# Substitutions in a nanobody against a bacterial peroxiredoxin

The target is a thioredoxin-dependent peroxiredoxin from Verrucomicrobiota, possibly one domain of it.

Target sequence: MKLAIAFIASFFTFASAHARTADEVSPLLIGQSVPKVDVSDESGTKQFLPSLLKGKHSVIVFYRGGWCPYCNTHLQELAEAESAFLELGYQIIAISPDSPEMLSSIEKDGELNYKLYSDSGLTATEAFGIDFNLSKATLLKYRGFGINLEKNSGGKNKDRLPVPAVFIVTPNNKIAFSYVNPDYKARVPGNLLLAAAKAIKEAN

Starting nanobody, with residues numbered sequentially along the chain: EVQLVESGGGLVQAGGSLRLFCAASGFTLSKYSMAWLRQAPGKRREWVALIWPGGPTEYADSVKDRFTISRDNAKNTVSLQMNSLKPEDTAIYFCARFGSVPSHLWGQGTQVTVSS

Co-folded model of the target and the binder:
Amino acid sequence: MKLAIAFIASFFTFASAHARTADEVSPLLIGQSVPKVDVSDESGTKQFLPSLLKGKHSVIVFYRGGWCPYCNTHLQELAEAESAFLELGYQIIAISPDSPEMLSSIEKDGELNYKLYSDSGLTATEAFGIDFNLSKATLLKYRGFGINLEKNSGGKNKDRLPVPAVFIVTPNNKIAFSYVNPDYKARVPGNLLLAAAKAIKEAN
Amino acid sequence: EVQLVESGGGLVQAGGSLRLFCAASGFTLSKYSMAWLRQAPGKRREWVALIWPGGPTEYADSVKDRFTISRDNAKNTVSLQMNSLKPEDTAIYFCARFGSVPSHLWGQGTQVTVSS
């Protein structure tokens, strides 16, 4: 009986942590470690996220998908600014629910130099605490716009998106900065992100 | 080959109206998300208005209820009707095409200047 009570409490904790709307996400805090999760490269090969980041300063961008015009503008702005981040010793990686097959098209057409990774099952998105559910009405509306989340994810995601977010991660896999905005039309200003990257390098 | 060309910019007094046009060549405009963005001197490029392939529209809060994005399929154009213009609307306005992937397709821009 005593052991069953402890397991019940754990289940209640997990149930309360599920994202419901974009405003209800609970992102990882500064000082927390990068979650032990996989993402996939464009060939579909799983990559262990902590290994991608170990020993490097990293900017991690979560975006909704290549179908999103606001995301496309942000990815392009980051590509234009990438040399400034490289000079500071940072890599940029971007993560979305798009399938590995979608990544090749996004990189080629966007002329992006930094790496895109697939989180089609939203495992990384969930572990960062930024996943949310779309209403059935919004899903139907998106289908009318020509957006099919299930197809774009290779069948692994029907109804969820990441809140657009940027994290800065130190070489020991610790979160040092985050910008998480439920307004999917907004993005962290590039000068703010660059200033944060500079400050983090200087403090360490 | 594939191009976006903006027109209709100019000088207008505060409170006035102006209509911008974006002509597409080399592709069928109605199959894409189309947008207007703007860049004022010393500022970031910002979103103004978006029209989805199905026709729904979205606006920045700063222009909501004053600006209207629309599409003319027969002319293969997108337009931006700008009413109740303010000096802070002064910027270069860009037309952009977006698909399922990031796109570089932008026009060269048209200047809008709103005098007080």

Every structure here is a computed model, and whether a substitution strengthens, weakens or preserves binding is likewise a computational judgement, not a measurement.

## S33D

The first candidate replaces Ser33, in CDR1 of the nanobody, with aspartate. It scores far below the starting design, which remains the best design so far. Ser33 makes only slight contact with the target's Pro69. With Asp33 the model gives no dependable placement at the interface, so there are no new contacts to read. One plausible cost is a negative charge beside a nonpolar proline.

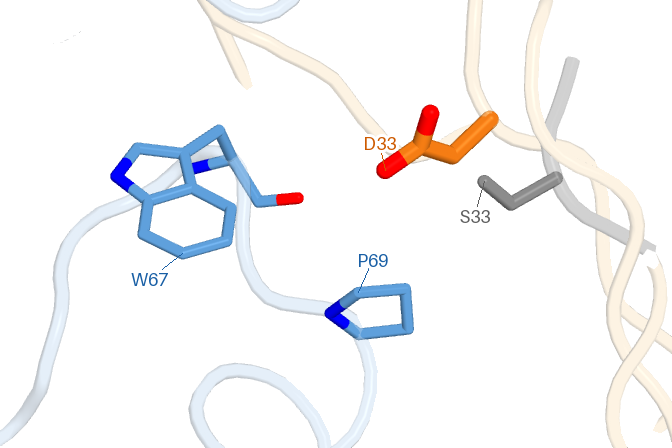
Close-up of S33D, with the old side chain in gray, the new one in orange and the target's Trp67 and Pro69 in blue. In every panel, a dashed line is a polar contact in that particular model; the discussion ignores those that don't recur across predictions.

## S33Y

Here the same CDR1 serine becomes tyrosine. The substitution is predicted to impair binding, and Ser33 is kept. Tyrosine is uncharged but much larger than serine, and it too lacks a reliable modelled position against the target. Its bulk may be hard to accommodate where serine only grazes Pro69, though without a trustworthy placement this stays a guess.

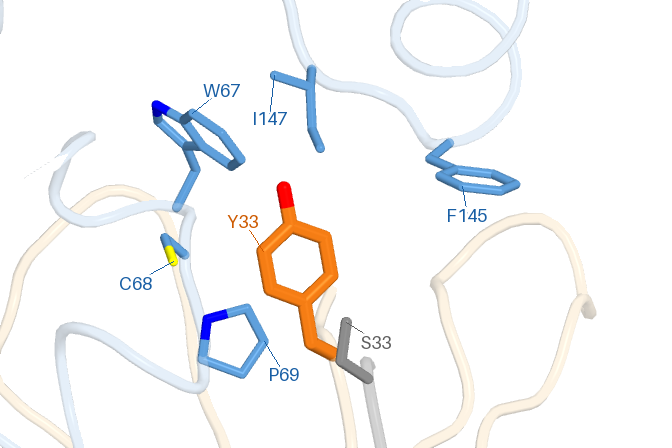
Close-up of S33Y near the target's Trp67, Pro69, Phe145 and Ile147.

## H104V

This candidate changes His104, near the end of CDR3, to valine. The modelled interaction gets much stronger, and Val104 is carried forward. In the starting design His104 lies against the target's Gln76. Val104 keeps that contact, adds one with Asn72, and its backbone forms a hydrogen bond to Gln76. The nanobody's Trp106 also gains a hydrogen bond to Gln76. A compact, nonpolar side chain probably suits this spot better than the larger, polar histidine.

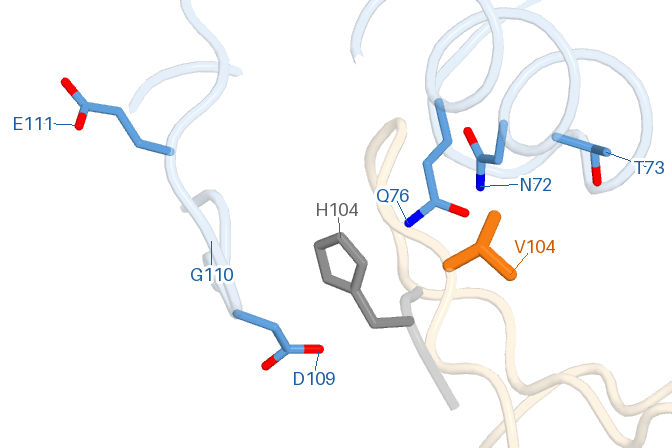
Close-up of H104V beside the target's Asn72, Thr73 and Gln76.

## F98L + S100Y + V104I

Three CDR3 substitutions are made together: Phe98 to leucine, Ser100 to tyrosine and the new Val104 to isoleucine. The modelled interface deteriorates sharply, and none of the three is kept. Leu98 still touches the target's Pro69, as Phe98 does. Tyr100 gains contact with Gly66, Met102 and Ile106, where Ser100 makes only slight contacts. Ile104 reaches Thr73 as well as Asn72 and Gln76, but its backbone hydrogen bond to Gln76 disappears. So do the Trp106 hydrogen bond to Gln76 and the contact between the nanobody's Pro102 and the target's Leu75. The added bulk may disturb the loop, but the set does not show which substitution is responsible.

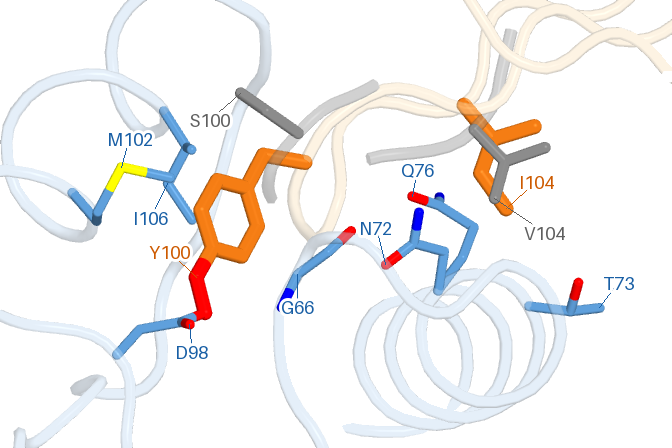
Close-up of S100Y and V104I, with the target's Gly66, Asn72, Gln76, Met102 and Ile106 among the residues drawn.

## E58V

Glu58, in CDR2, becomes valine in this candidate. It scores below the best design so far, so the glutamate stays. Glu58 makes a hydrogen bond to the target's Tyr70; valine, with no polar group in its side chain, cannot replace it and has no steady contact of its own. Two neighboring contacts vanish as well: the nanobody's Arg44 with Pro189, and its Leu50 with Tyr70. The lost hydrogen bond is a likely part of the cost.

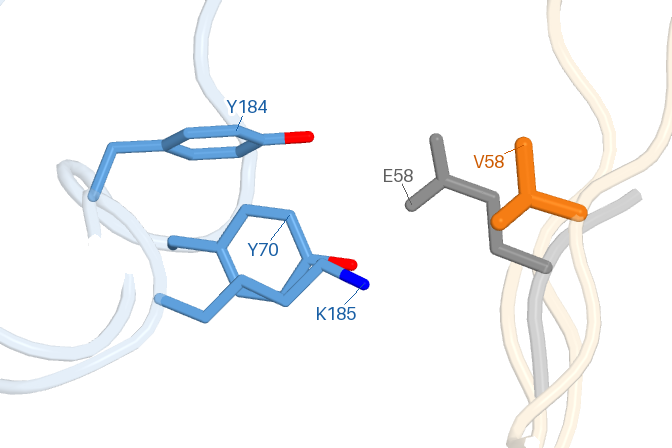
Close-up of E58V near the target's Tyr70, Tyr184 and Lys185.

## P102A

At position 102 in CDR3, proline gives way to alanine. This is predicted to improve binding, and Ala102 joins the best design so far. Pro102 rests against the target's Leu75, Leu112 and Leu116. Ala102 keeps only Leu75 of these, yet its backbone gains a hydrogen bond to Asn72, as does the backbone of Ser100. The nanobody's Val101 now also meets Tyr63 and Leu116. Exchanging a rigid proline for a small, more flexible residue may let the loop settle closer to the target.

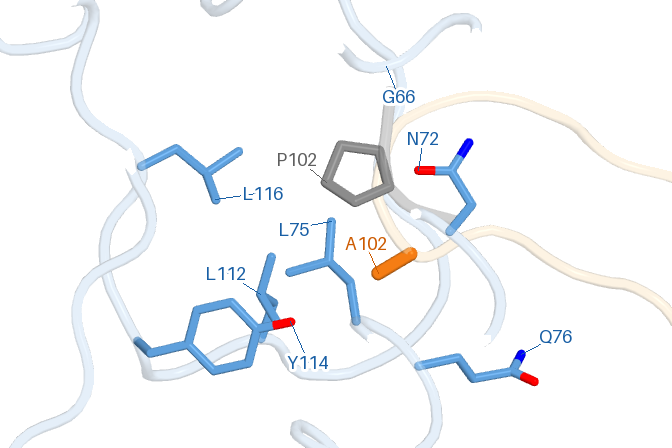
Close-up of P102A with the target's Asn72, Leu75, Leu112 and Leu116 among the residues drawn.

## V101F

The next candidate puts phenylalanine in place of Val101, the neighboring CDR3 residue. The modelled interaction gets weaker, and valine is retained. Val101 sits among the target's Tyr63, Ile106 and Leu116, whereas Phe101 keeps only Ile106. Ser100 loses its backbone hydrogen bond to Asn72 and its contact with Ile106. Both side chains are nonpolar, so size is the likelier problem: the larger ring seems not to fit where valine does.

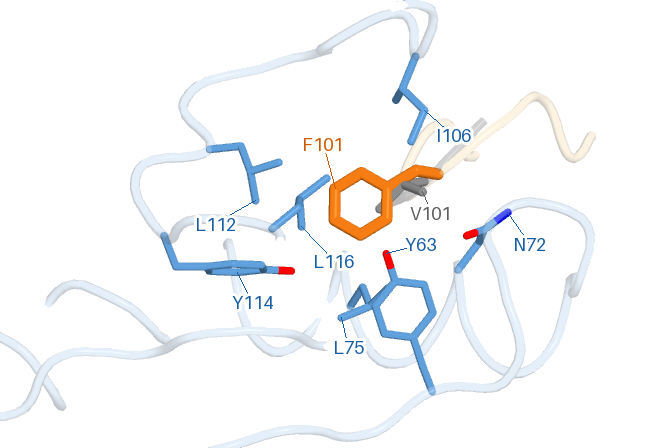
Close-up of V101F near the target's Tyr63, Leu75, Ile106 and Leu116.

## W52F

Trp52, in CDR2, is changed to phenylalanine. Binding is predicted to suffer, and the tryptophan stays. Trp52 spans the target's Pro69, Phe145 and Ile147, while Phe52 touches only Phe145. A new contact between the nanobody's Val101 and Gly66 does not make up the difference. Phenylalanine is aromatic too, but smaller, and it probably covers too little of this nonpolar patch.

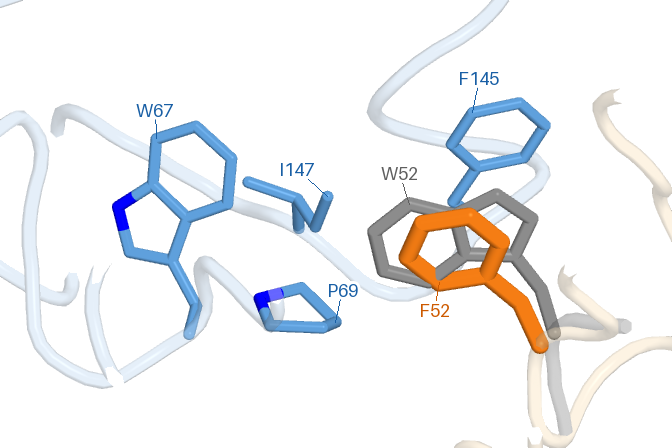
Close-up of W52F with the target's Trp67, Pro69, Phe145 and Ile147.

## S103N

In this candidate, Ser103 of CDR3 becomes asparagine. The substitution is predicted to be tolerated: the score is about level with the best design so far, which is left unchanged. Ser103 makes a hydrogen bond to the target's Asp109. Asn103 does not, and has only a slight contact with Glu107. Since losing the bond costs almost nothing in the prediction, it probably contributes little here.

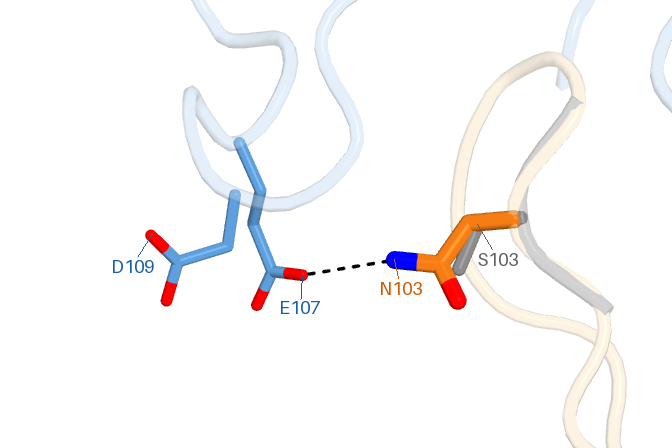
Close-up of S103N near the target's Glu107 and Asp109.

## K31E + S100G + S103N

This candidate combines Lys31 to glutamate in CDR1 with Ser100 to glycine and Ser103 to asparagine in CDR3. Together they are predicted to be advantageous, and all three are carried forward. Neither Lys31 nor Glu31 has a steady contact with the target. Gly100 keeps the backbone hydrogen bond to Asn72, but gives up the serine's contact with Ile106 and its side-chain hydrogen bond to the backbone of Glu107. Asn103 again loses the hydrogen bond to Asp109, and Ala102 loses its backbone bond to Asn72. The one gain is contact between Val101 and Leu75. These contacts do not account for the improvement. S103N alone made no difference, so the benefit may lie in K31E, S100G or the combination.

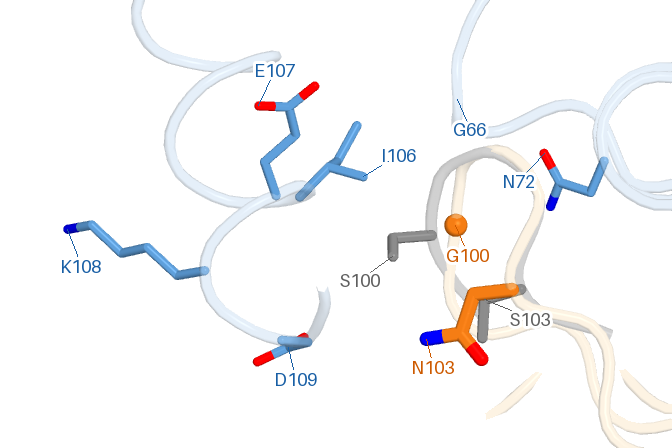
Close-up of S100G and S103N with the target's Asn72, Ile106, Glu107 and Asp109 among the residues drawn.

## Y59F

Tyr59, at the edge of CDR2, is replaced by phenylalanine, which removes only a hydroxyl group. The candidate scores on a par with the best design so far, and Tyr59 is kept. Either side chain makes just a slight contact with the target's Lys185, so the hydroxyl appears to have no important role at the interface.

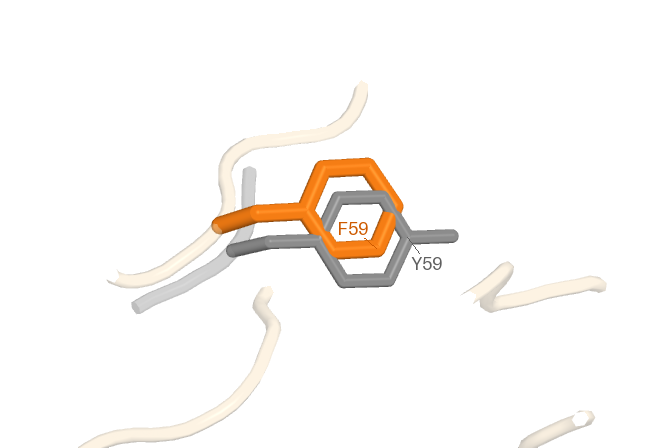
Close-up of Y59F, where no target residue is near enough to be drawn.

## E58I + G100L + A102W

Three positions change at once: Glu58 in CDR2 to isoleucine, and Gly100 and Ala102 in CDR3 to leucine and tryptophan. The combination is predicted to be highly damaging, and none of it is kept. In the best design so far, Glu58 lies against the target's Phe145, the backbone of Gly100 bonds to Asn72, and Ala102 meets Leu75 and Gln76. None of the three new residues has a dependable modelled position. Greater bulk in CDR3 may be to blame, but the individual effects cannot be separated.

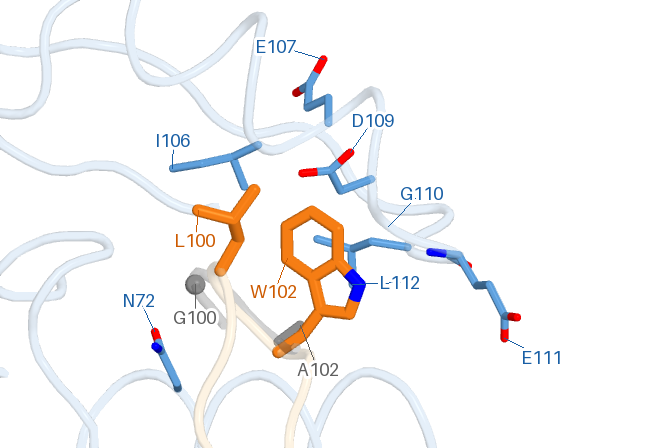
Close-up of G100L and A102W near the target's Asn72, Ile106, Asp109 and Leu112, among others.

## N103H

Asn103, introduced earlier in CDR3, becomes histidine. The modelled interface deteriorates, and the asparagine stays. Asn103 only skims the target's Gln76 and Asp109, while His103 makes a fuller contact with Asp109. The contacts therefore do not explain the lower score.

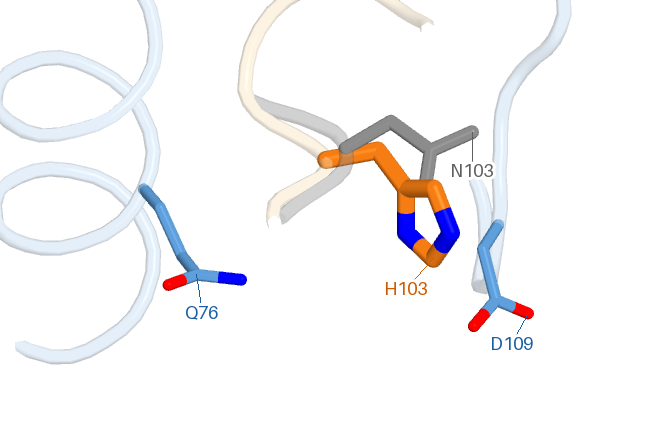
Close-up of N103H beside the target's Gln76 and Asp109.

## W52I

Position 52 in CDR2 is revisited, this time with isoleucine in place of tryptophan. The candidate falls below the best design so far, and Trp52 remains. Ile52 touches Phe145 but no longer Pro69 or Ile147, the same contacts that phenylalanine loses here. Isoleucine is nonpolar, so the shortfall probably reflects lost size rather than polarity.

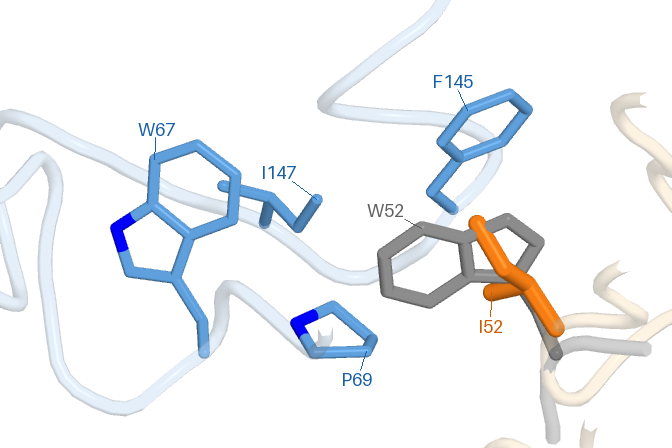
Close-up of W52I with the target's Trp67, Pro69, Phe145 and Ile147.

## S33G

Ser33 in CDR1 is now cut back to glycine. The modelled interaction becomes much weaker, and serine is kept. The slight contact with Pro69 goes, and Trp106 loses its hydrogen bond to Gln76, although the nanobody's Trp47 gains one to Thr73. So small a direct contact hardly explains so large a drop; glycine's extra flexibility may unsettle the loop.

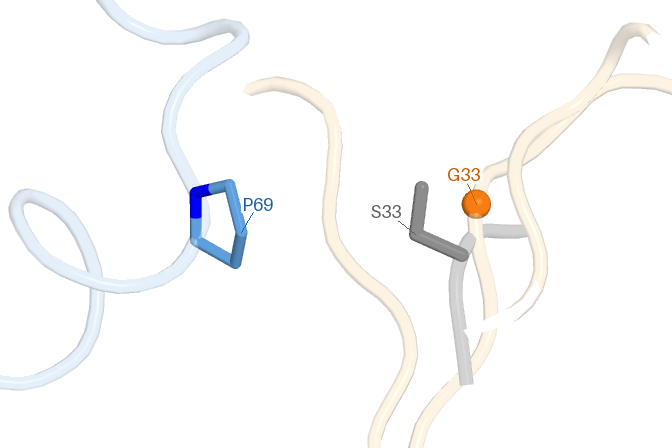
Close-up of S33G near the target's Pro69.

## L29V

Leu29, also in CDR1, is shortened to valine. The score is essentially unchanged, and Leu29 stays. Neither side chain has a steady contact with the target, which fits the neutral result for a swap between two nonpolar residues.

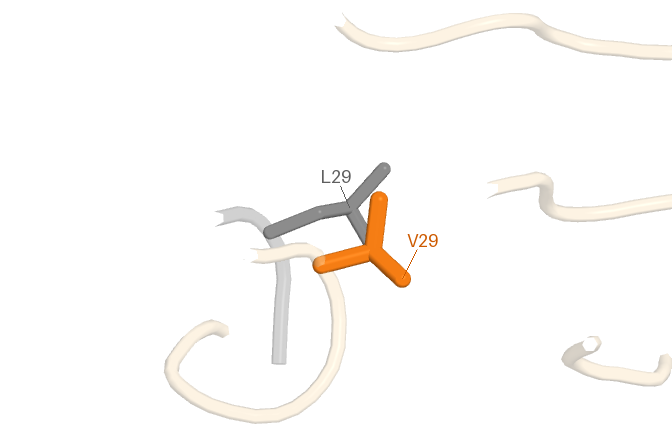
Close-up of L29V, where no target residue is near enough to be drawn.

## The overall best design

The best design overall carries K31E, S100G, P102A, S103N and H104V, and it scores far above the starting nanobody.

Best nanobody sequence: EVQLVESGGGLVQAGGSLRLFCAASGFTLSEYSMAWLRQAPGKRREWVALIWPGGPTEYADSVKDRFTISRDNAKNTVSLQMNSLKPEDTAIYFCARFGGVANVLWGQGTQVTVSS

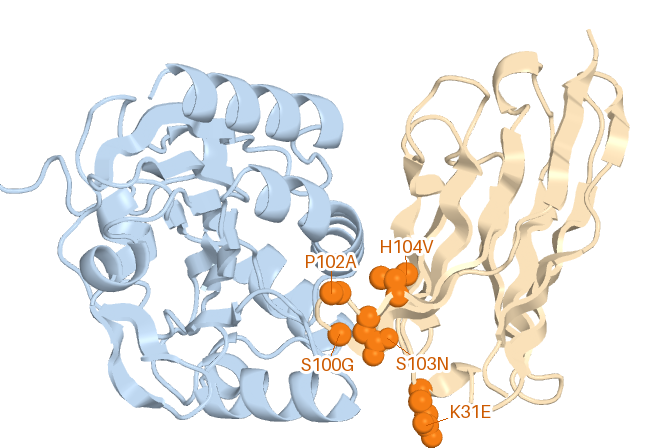
The whole modelled complex, with the target in pale blue, the nanobody in pale orange and the side chains that differ from the start as orange spheres.

## What this target wants from a binder

The predictions favor a broad nonpolar surface against the target's Pro69, Phe145 and Ile147. Trp52 provides it, and both smaller replacements, aromatic or not, score lower. Trp47, Leu50 and Pro56 add to this region in the model but were never varied.

In CDR3, compact residues do best. Val101 fits among Tyr63, Leu75, Ile106 and Leu116, where phenylalanine is predicted to be worse. Alanine is favored over proline at 102, and valine over histidine at 104, where the backbone also bonds to Gln76. Larger residues at 100, 102 and 104 appear only in combinations that score far lower, so caution about them is reasonable but not proven position by position. Phe98 touches Pro69; leucine there was tried only in such a combination.

Polar needs are few. Glu58 is worth keeping over valine, though its modelled contact shifts from Tyr70 to Phe145 as the design changes. Ser33 should stay: aspartate, tyrosine and glycine all score lower, despite its slight contact. At 103, serine and asparagine look interchangeable, while histidine is disfavored. Positions 29 and 59 tolerate the conservative swaps tried, so they offer little to gain from similar changes.